# Recognition of a YubB ferredoxin-like domain by a minibinder

The target was a YubB ferredoxin-like domain-containing protein from Actinomycetes, possibly a single domain of the full protein.

Target sequence: MGYTTEFTGAVTVEPPLNTHEISYLRRFVGTRRMDRELGPYYCGTGHMGQDEEPDIRDYDKAGFGQPGLWCKWEPTDDGSRIRWNQAEKFYNSEEWMAYLIRTFLMPGAALAAELASRVEGHYYAPEFAHFTFDHVVNGAIDADGEEVDDLWQLVVTDNEVTTRDMGPGPIYVDEP

Its binding site was broad and built mostly from loops, with aromatic side chains set among charged ones and further surface supplied by helices and strands. The binder was an 80-residue chain with four helices and a polar tail.

Starting binder sequence: GPPIESLMTPYERRLAEDYRARAPNPSMAALMLADLFEAIERRAARGETGGLSASPERRQRQERDPSPADQDEDQDRRRQ

Predicted complex (target, then binder):
């Protein structure tokens, strides 16, 4: 049986994401991440990107460098924030935020480097021509897990992701 | 200081392994590993533990290494 953490709030993105970045990232978030010959940026076809396609190497293995099968951080309509898409069972949420920043958003992001020397056979979305790689993410998202006192924050400080324990723990206490 | 592997979370170790094994070319592997190790070193220099997670008790739940089935559970249940 899985585990649900509920997330409240959002982190800010400055400058805001443009329409091309929003469009691609919403598609990325809305689709299952699988190990594919077309690479980690392809979003598949069909319901949530799950159609059977010959390029899939392993349905149960995340794409290259990706923390799991589902990212659930989505941009807001105006591109100024990133927040939980409300889909339950969001695992590796901290790692997913770091992945989005390091791959798609920050100066020197991995996608920026890959676009300069493209990998044969990889898919690159048309939107990538308009990615700016100039974003700085800041803020805190409150996390409330199913177990009692499983309260914490996902904190982003100038693109660096950390966590802060907000609940009492038996031996770990956050220091102010 | 301590060896980098002693500072890594279990997830970070899997990520580094992924970069070494599955990167499309050596330059991409090197870039992604360097970025990962730099982030880990910055965390260690700040005196922080646990990397992207604050609590070992929280990590004992299935969320640390969820099965594919657990990850696919309730994907169609979205809050309005």
């Amino acid at each position: 049986m899985g585990y649900t953490t509920e997330f409240t709030g959002a982190v800010t993105v400055e400058p805001p994401l443009n329409t091309h970045e929003i469009s691609y990232l919403r598609r990325f978030v809305g689709t299952r991440r699988m190990d594919r010959e077309l690479g980690p940026y392809y979003c598949g076809t069909g319901h949530m990107g799950q159609d059977e396609e010959p390029d899939i190497r392993d349905y149960d293995k995340a794409g290259f460098g990706q923390p799991g099968l589902w990212c659930k951080w989505e941009p807001t309509d105006d591109g100024s924030r990133i927040r939980w898409n409300q889909a339950e069972k969001f695992y590796n949420s901290e790692e997913w935020m770091a992945y989005l920043i390091r791959t798609f958003l920050m100066p020197g992001a991995a996608l920026a480097a890959e676009l300069a020397s493209r990998v044969e056979g990889h898919y690159y979305a048309p939107e990538f021509a308009h990615f700016t790689f100039d974003h700085v993410v800041n803020g805190a998202i409150d996390a409330d897990g199913e177990e009692v006192d499983d309260l914490w924050q996902l904190v982003v400080t100038d693109n660096e992701v950390t966590t802060r324990d907000m609940g009492p723990g038996p031996i770990y206490v956050d220091e102010p | 200081g301590p060896p980098i592997e002693s500072l890594m979370t279990p997830y970070e170790r899997r990520l580094a392994e992924d970069y070494r094994a599955r990167a499309p070319n050596p330059s991409m592997a090197a870039l992604m590993l360097a970025d990962l190790f730099e982030a880990i070193e910055r965390r260690a220099a700040r005196g922080e533990t646990g990397g992207l997670s604050a609590s070992p008790e929280r990590r004992q739940r299935q969320e640390r290494d969820p099965s594919p089935a657990d990850q696919d559970e309730d994907q169609d249940r979205r809050r309005q």

All structures were predicted, and effects on binding were judged by scoring the modelled interfaces, not by measurement. Each mutant was made from and compared with the current lead, initially the starting binder.

## p.Asp18Val/p.Leu36Phe

Binder Asp18, in helix 1, hydrogen-bonded to the backbone of target Gly65, while Leu36 in helix 2 grazed target Arg102. Predicted binding was greatly reduced. No reliable pose emerged; β-branched valine may have suited the helix poorly, although phenylalanine could also have been responsible.

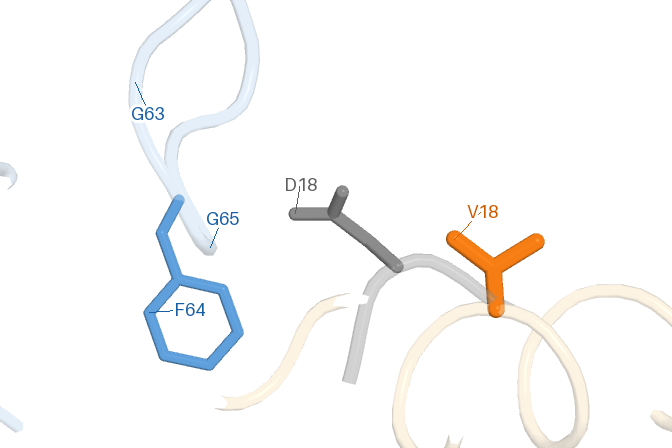
Binder p.Asp18Val is overlaid on the earlier pose beside target Phe64 and Gly65, with the old side chain gray, the new one orange and target residues blue. Dashes in these pictures mark polar contacts in a single prediction; some don't hold up in repeat predictions, and the text doesn't count them.

## p.Asp18Lys/p.Arg22Asn

This pair replaced the binder's hydrogen-bond partner for target Gly65 together with Arg22, which formed a salt bridge with target Asp35, bonded to the Ala62 backbone and lay against Lys61 and Phe64. The modelled interface deteriorated sharply. The binder could not be placed reliably, perhaps because arginine's contacts were missing or the new lysine was repelled by target Lys61.

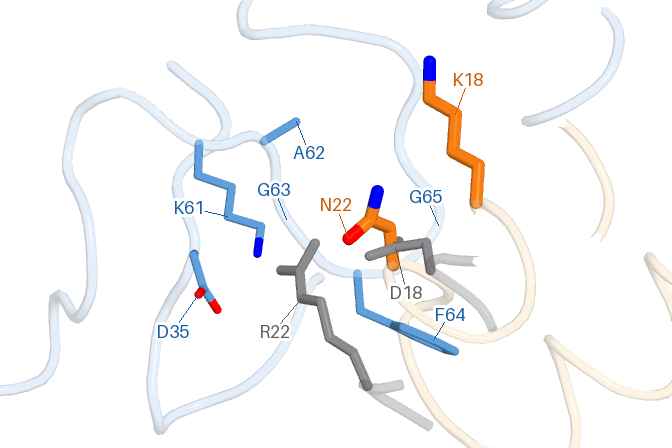
Binder p.Asp18Lys/p.Arg22Asn is overlaid on the earlier pose near target Asp35, Lys61 and Phe64.

## p.Leu52Tyr/p.Gln71Lys

Binder loop residue Leu52 rested on target Glu94, Glu95 and Val161. In helix 4, Gln71 touched target Leu69 and Tyr91 and made backbone-mediated hydrogen bonds with Leu69 and Trp70. Predicted binding was reduced. Tyr52 kept leucine's partners, reached target Ala98 and bonded to Arg102, but Lys71 found no stable partner. Losses around helix 4 and the tail probably outweighed the gains.

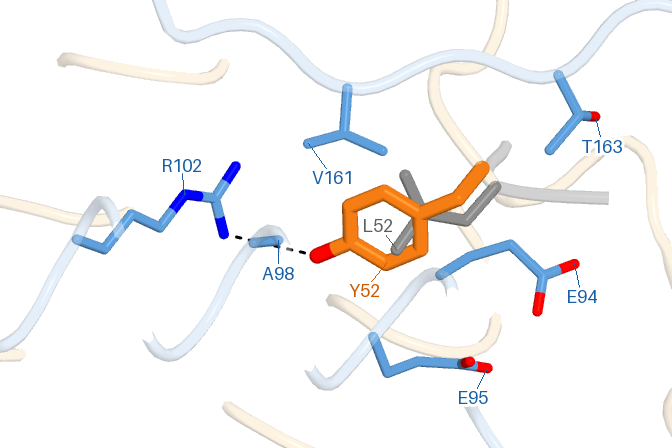
Binder p.Leu52Tyr is shown with target Glu94, Glu95, Ala98, Arg102 and Val161.

## p.Asp18Ile/p.Gln75Tyr

Binder Asp18 bonded to target Gly65, and Gln75 in the tail contacted target Met48 and Trp70 while hydrogen-bonding to Lys72. Replacing both greatly reduced predicted binding. No dependable pose remained. A β-branched residue in helix 1 and a bulky ring in the tail were both plausible causes.

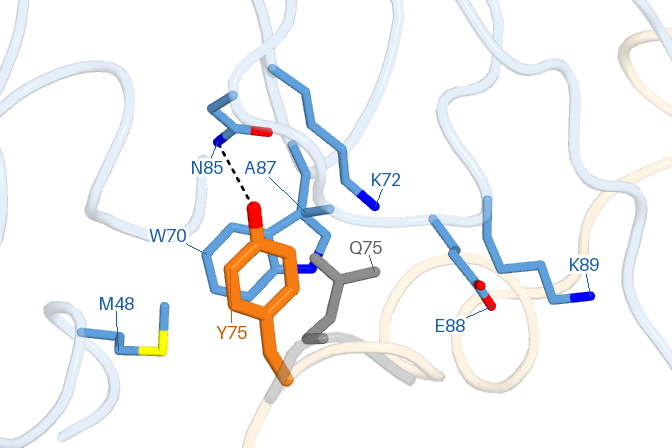
Binder p.Gln75Tyr is shown near target Met48, Trp70 and Lys72.

## p.Leu36Asp/p.Arg58Tyr

Binder Leu36 lay just within reach of target Arg102, and Arg58 in helix 3 leaned on target Trp152. The modelled interface deteriorated. The binder's placement became uncertain, so contacts offered no explanation.

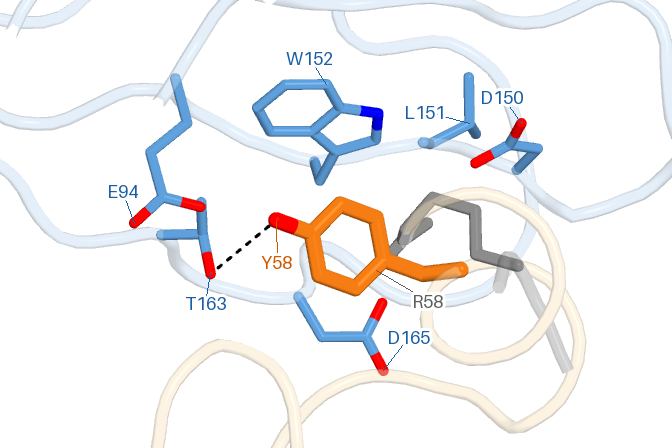
Binder p.Arg58Tyr appears beside target Asp150, Trp152 and Asp165.

## p.Arg42Lys/p.Gln71Tyr

Binder Arg42, in helix 2, formed a salt bridge with target Glu160, while Gln71 engaged target Leu69, Trp70 and Tyr91. Predicted binding was essentially unchanged, and the current lead was retained. Lys42 made no lasting contact, but Tyr71 lay against all of glutamine's partners without its hydrogen bonds. Packing may therefore have sufficed at position 71, although contacts also shifted elsewhere.

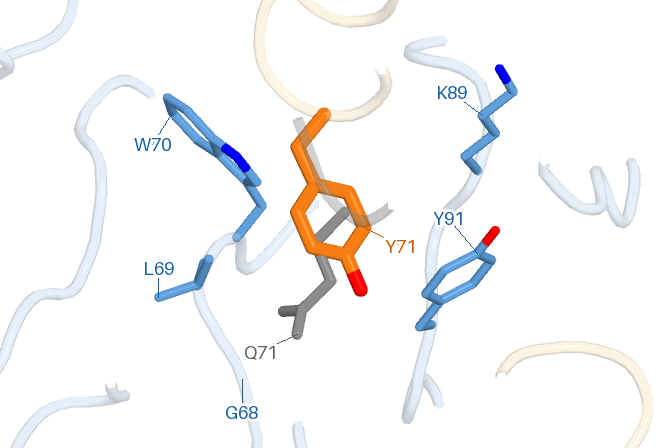
Binder p.Gln71Tyr is shown with target Leu69, Trp70 and Tyr91.

## p.Tyr11Asp/p.Asp76Arg

In binder helix 1, Tyr11 covered target Pro67 and Glu95; in the tail, Asp76 hydrogen-bonded to target His47. This mutant showed reduced predicted binding. Its pose was unresolved, but aspartate would have removed a ring from the proline and brought negative charge toward the glutamate, both probably unfavorable.

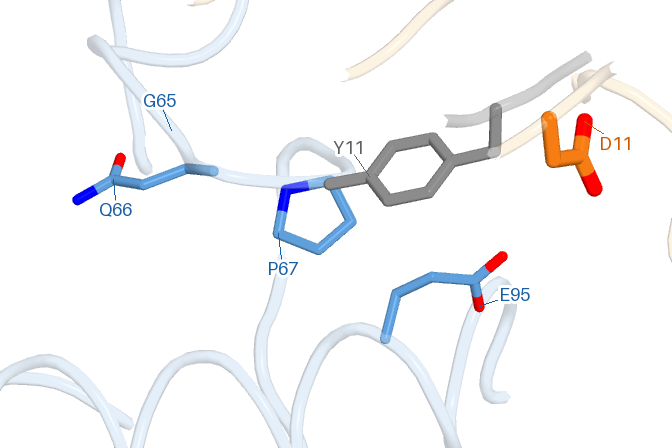
Binder p.Tyr11Asp is shown beside target Pro67 and Glu95.

## p.Pro24Ile/p.Arg79Leu

Binder Pro24, in the loop after helix 1, touched target Val119. Tail residue Arg79 paired with target Glu6 and rested on Gln86. The modelled interface deteriorated, leaving no trustworthy pose. Either a looser loop or the missing salt bridge could have accounted for this.

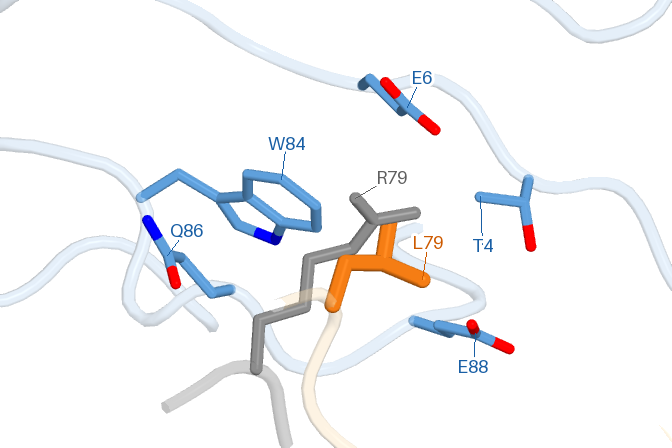
Binder p.Arg79Leu appears near target Glu6 and Gln86.

## p.Tyr11Asp/p.Glu57Ser

The binder's ring over target Pro67 and Glu95 was again replaced, now alongside Glu57 in helix 3, which had no persistent target partner. Predicted binding was severely reduced, and no pose was reliable. Two setbacks sharing p.Tyr11Asp cast suspicion on that mutation, though neither isolated it.

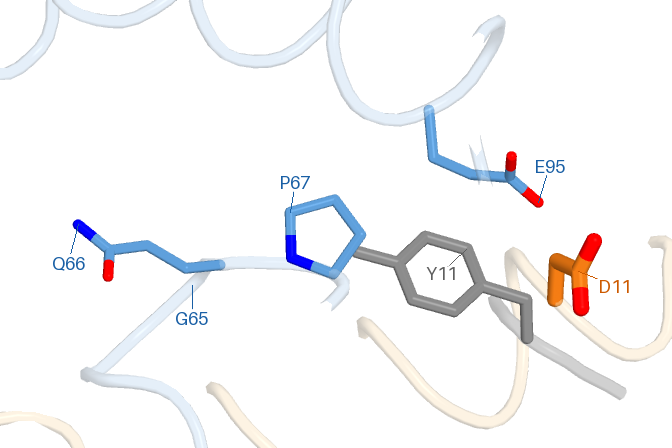
Binder p.Tyr11Asp is shown with target Gly65, Gln66, Pro67 and Glu95.

## p.Arg22Glu/p.Ala23Gln

Binder Arg22 paired with target Asp35, and both it and its loop neighbor Ala23 touched target Phe64. With these mutations the modelled interface deteriorated. New contacts could not be assigned, but charge reversal plausibly turned attraction to target Asp35 into repulsion.

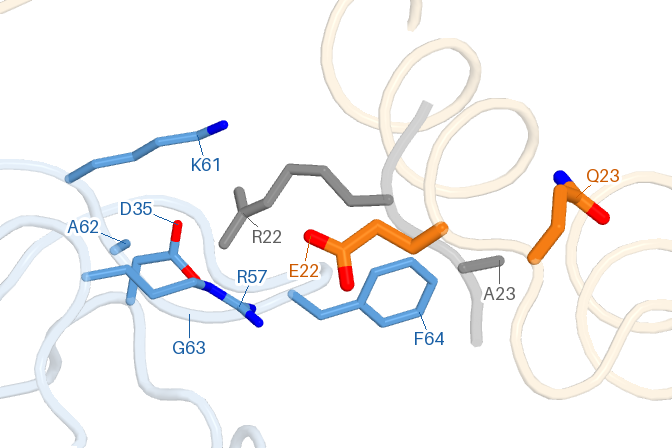
Binder p.Arg22Glu/p.Ala23Gln is shown near target Asp35, Arg57, Lys61 and Phe64.

## p.Tyr19Leu/p.Asp70Ala

Binder Tyr19 in helix 1 lay against target Phe64, and Asp70 in helix 4 against target Tyr91. Predicted binding was reduced. The pose was uncertain; the smaller side chains may have covered these two rings less well.

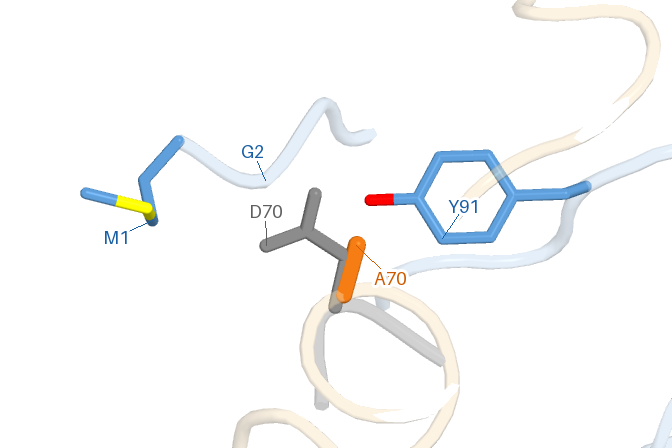
Binder p.Asp70Ala appears with target Met1, Gly2 and Tyr91.

## p.Tyr11Trp/p.Pro66Ala

Binder Tyr11 contacted target Pro67 and Glu95, while Pro66 in helix 3 touched target Tyr91. Predicted binding was improved, and this mutant became the current lead. Both new residues kept the same partners. Elsewhere, binder Arg22 gained a hydrogen bond to the target Gly63 backbone, and binder Arg58 a salt bridge with target Glu147. The broader indole may have covered the proline better, or alanine may have eased helix 3.

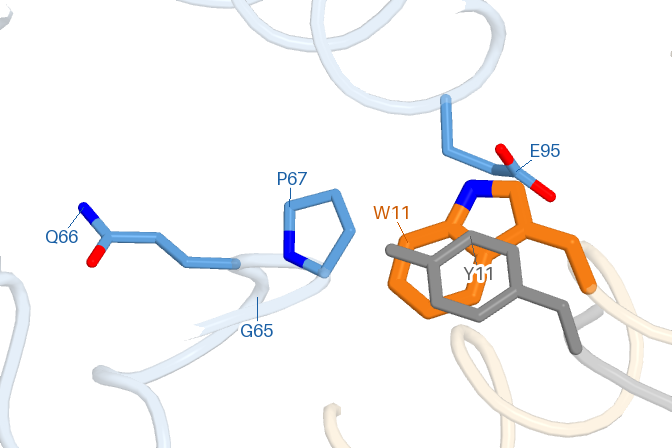
Binder p.Tyr11Trp is shown beside target Pro67 and Glu95.

## p.Ser53Tyr/p.Arg59Val

In the current lead, loop residue Ser53 bonded through its backbone to target Thr163. Arg59 in helix 3 touched target Tyr3 and Trp152 and paired with Asp150. The modelled interface deteriorated. Tyr53 preserved the backbone bond and reached target Glu94, but Val59 held no steady contact, suggesting that a short, uncharged residue suited this acidic patch poorly.

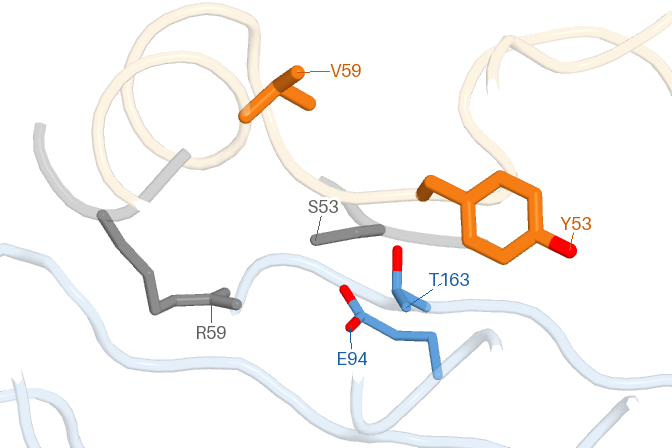
Binder p.Ser53Tyr/p.Arg59Val is shown with target Glu94 and Thr163, the old binder overlaid on the new pose.

## p.Asp18Glu/p.Ala39Ser

Binder Asp18 bonded to the target Gly65 backbone, and Ala39 in helix 2 only brushed target Arg102. The modelled interface improved, and both mutations were carried forward. Glu18 retained the bond and also lay against target Phe64, while Ser39 hydrogen-bonded to target Arg102 and Glu160. Added reach, the new hydroxyl or both could have helped.

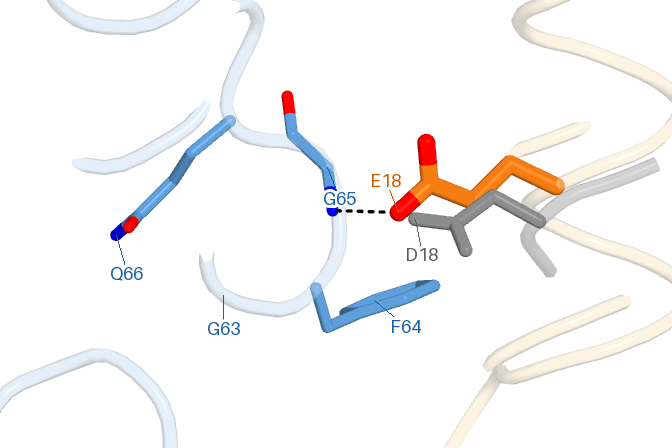
Binder p.Asp18Glu appears beside target Phe64 and Gly65.

## p.Glu18Met/p.Asp35Asn

Binder Glu18 touched target Phe64 and bonded to Gly65. The binder's own Asp35, in helix 2, had acquired a salt bridge with target Arg102. Predicted binding was improved, making this mutant the current lead. Met18 lay across target Phe64 and Gly65, while Asn35 contacted target Met106 and bonded to the Gly108 backbone. Binder Trp11 also reached target Gly65 and Gln66. The hydrogen bond at position 18 thus seemed dispensable when a flexible side chain supplied packing, although the two mutations' effects were not separated.

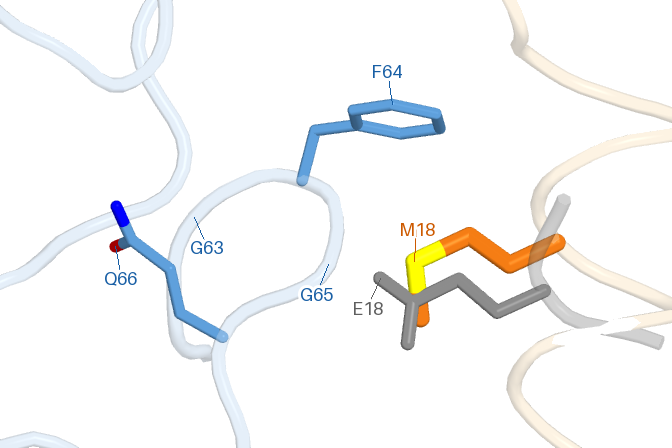
Binder p.Glu18Met is shown with target Phe64 and Gly65.

## The resulting binder

The best design overall carried p.Tyr11Trp/p.Asp18Met/p.Asp35Asn/p.Ala39Ser/p.Pro66Ala. Its interface was modelled with confidence, and predicted binding was greatly improved over the start.

Final binder sequence: GPPIESLMTPWERRLAEMYRARAPNPSMAALMLANLFESIERRAARGETGGLSASPERRQRQERDASPADQDEDQDRRRQ

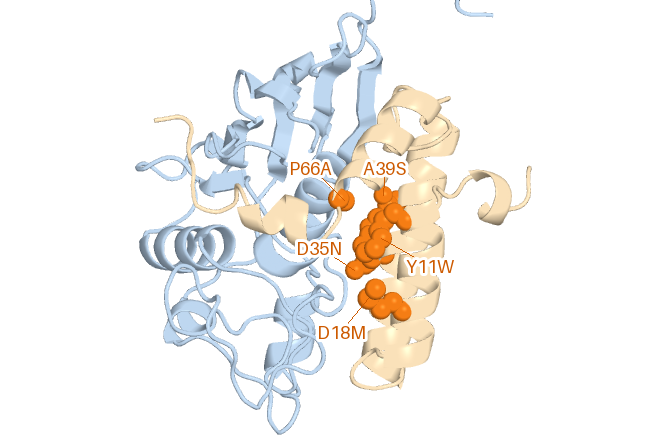
The whole final complex shows the target in pale blue and the binder in pale orange, with side chains that differ from the start as orange spheres.

## What the predictions favored

Because mutations came in pairs, preferences at single positions remained inferences. Along the target loop from Phe64 to Pro67, the predictions favored close packing by binder helix 1: a large aromatic at 11, a long, unbranched methionine or glutamate at 18, tyrosine at 19, and arginine at 22 facing target Asp35. In helix 2 they favored neutral hydrogen-bonding residues, with asparagine at 35 toward target Gly108 and serine at 39 toward target Arg102 and Glu160.

Further along the binder, the preferred models kept arginines at 58 and 59 against the acidic target surface around Glu94 and Asp150, and glutamine or tyrosine at 71 against target Leu69 and Tyr91. The changes to avoid, as judged by predicted binding, included aspartate at 11, β-branched residues or lysine at 18, lysine at 71, and removal of the arginines at 22, 58, 59 or 79.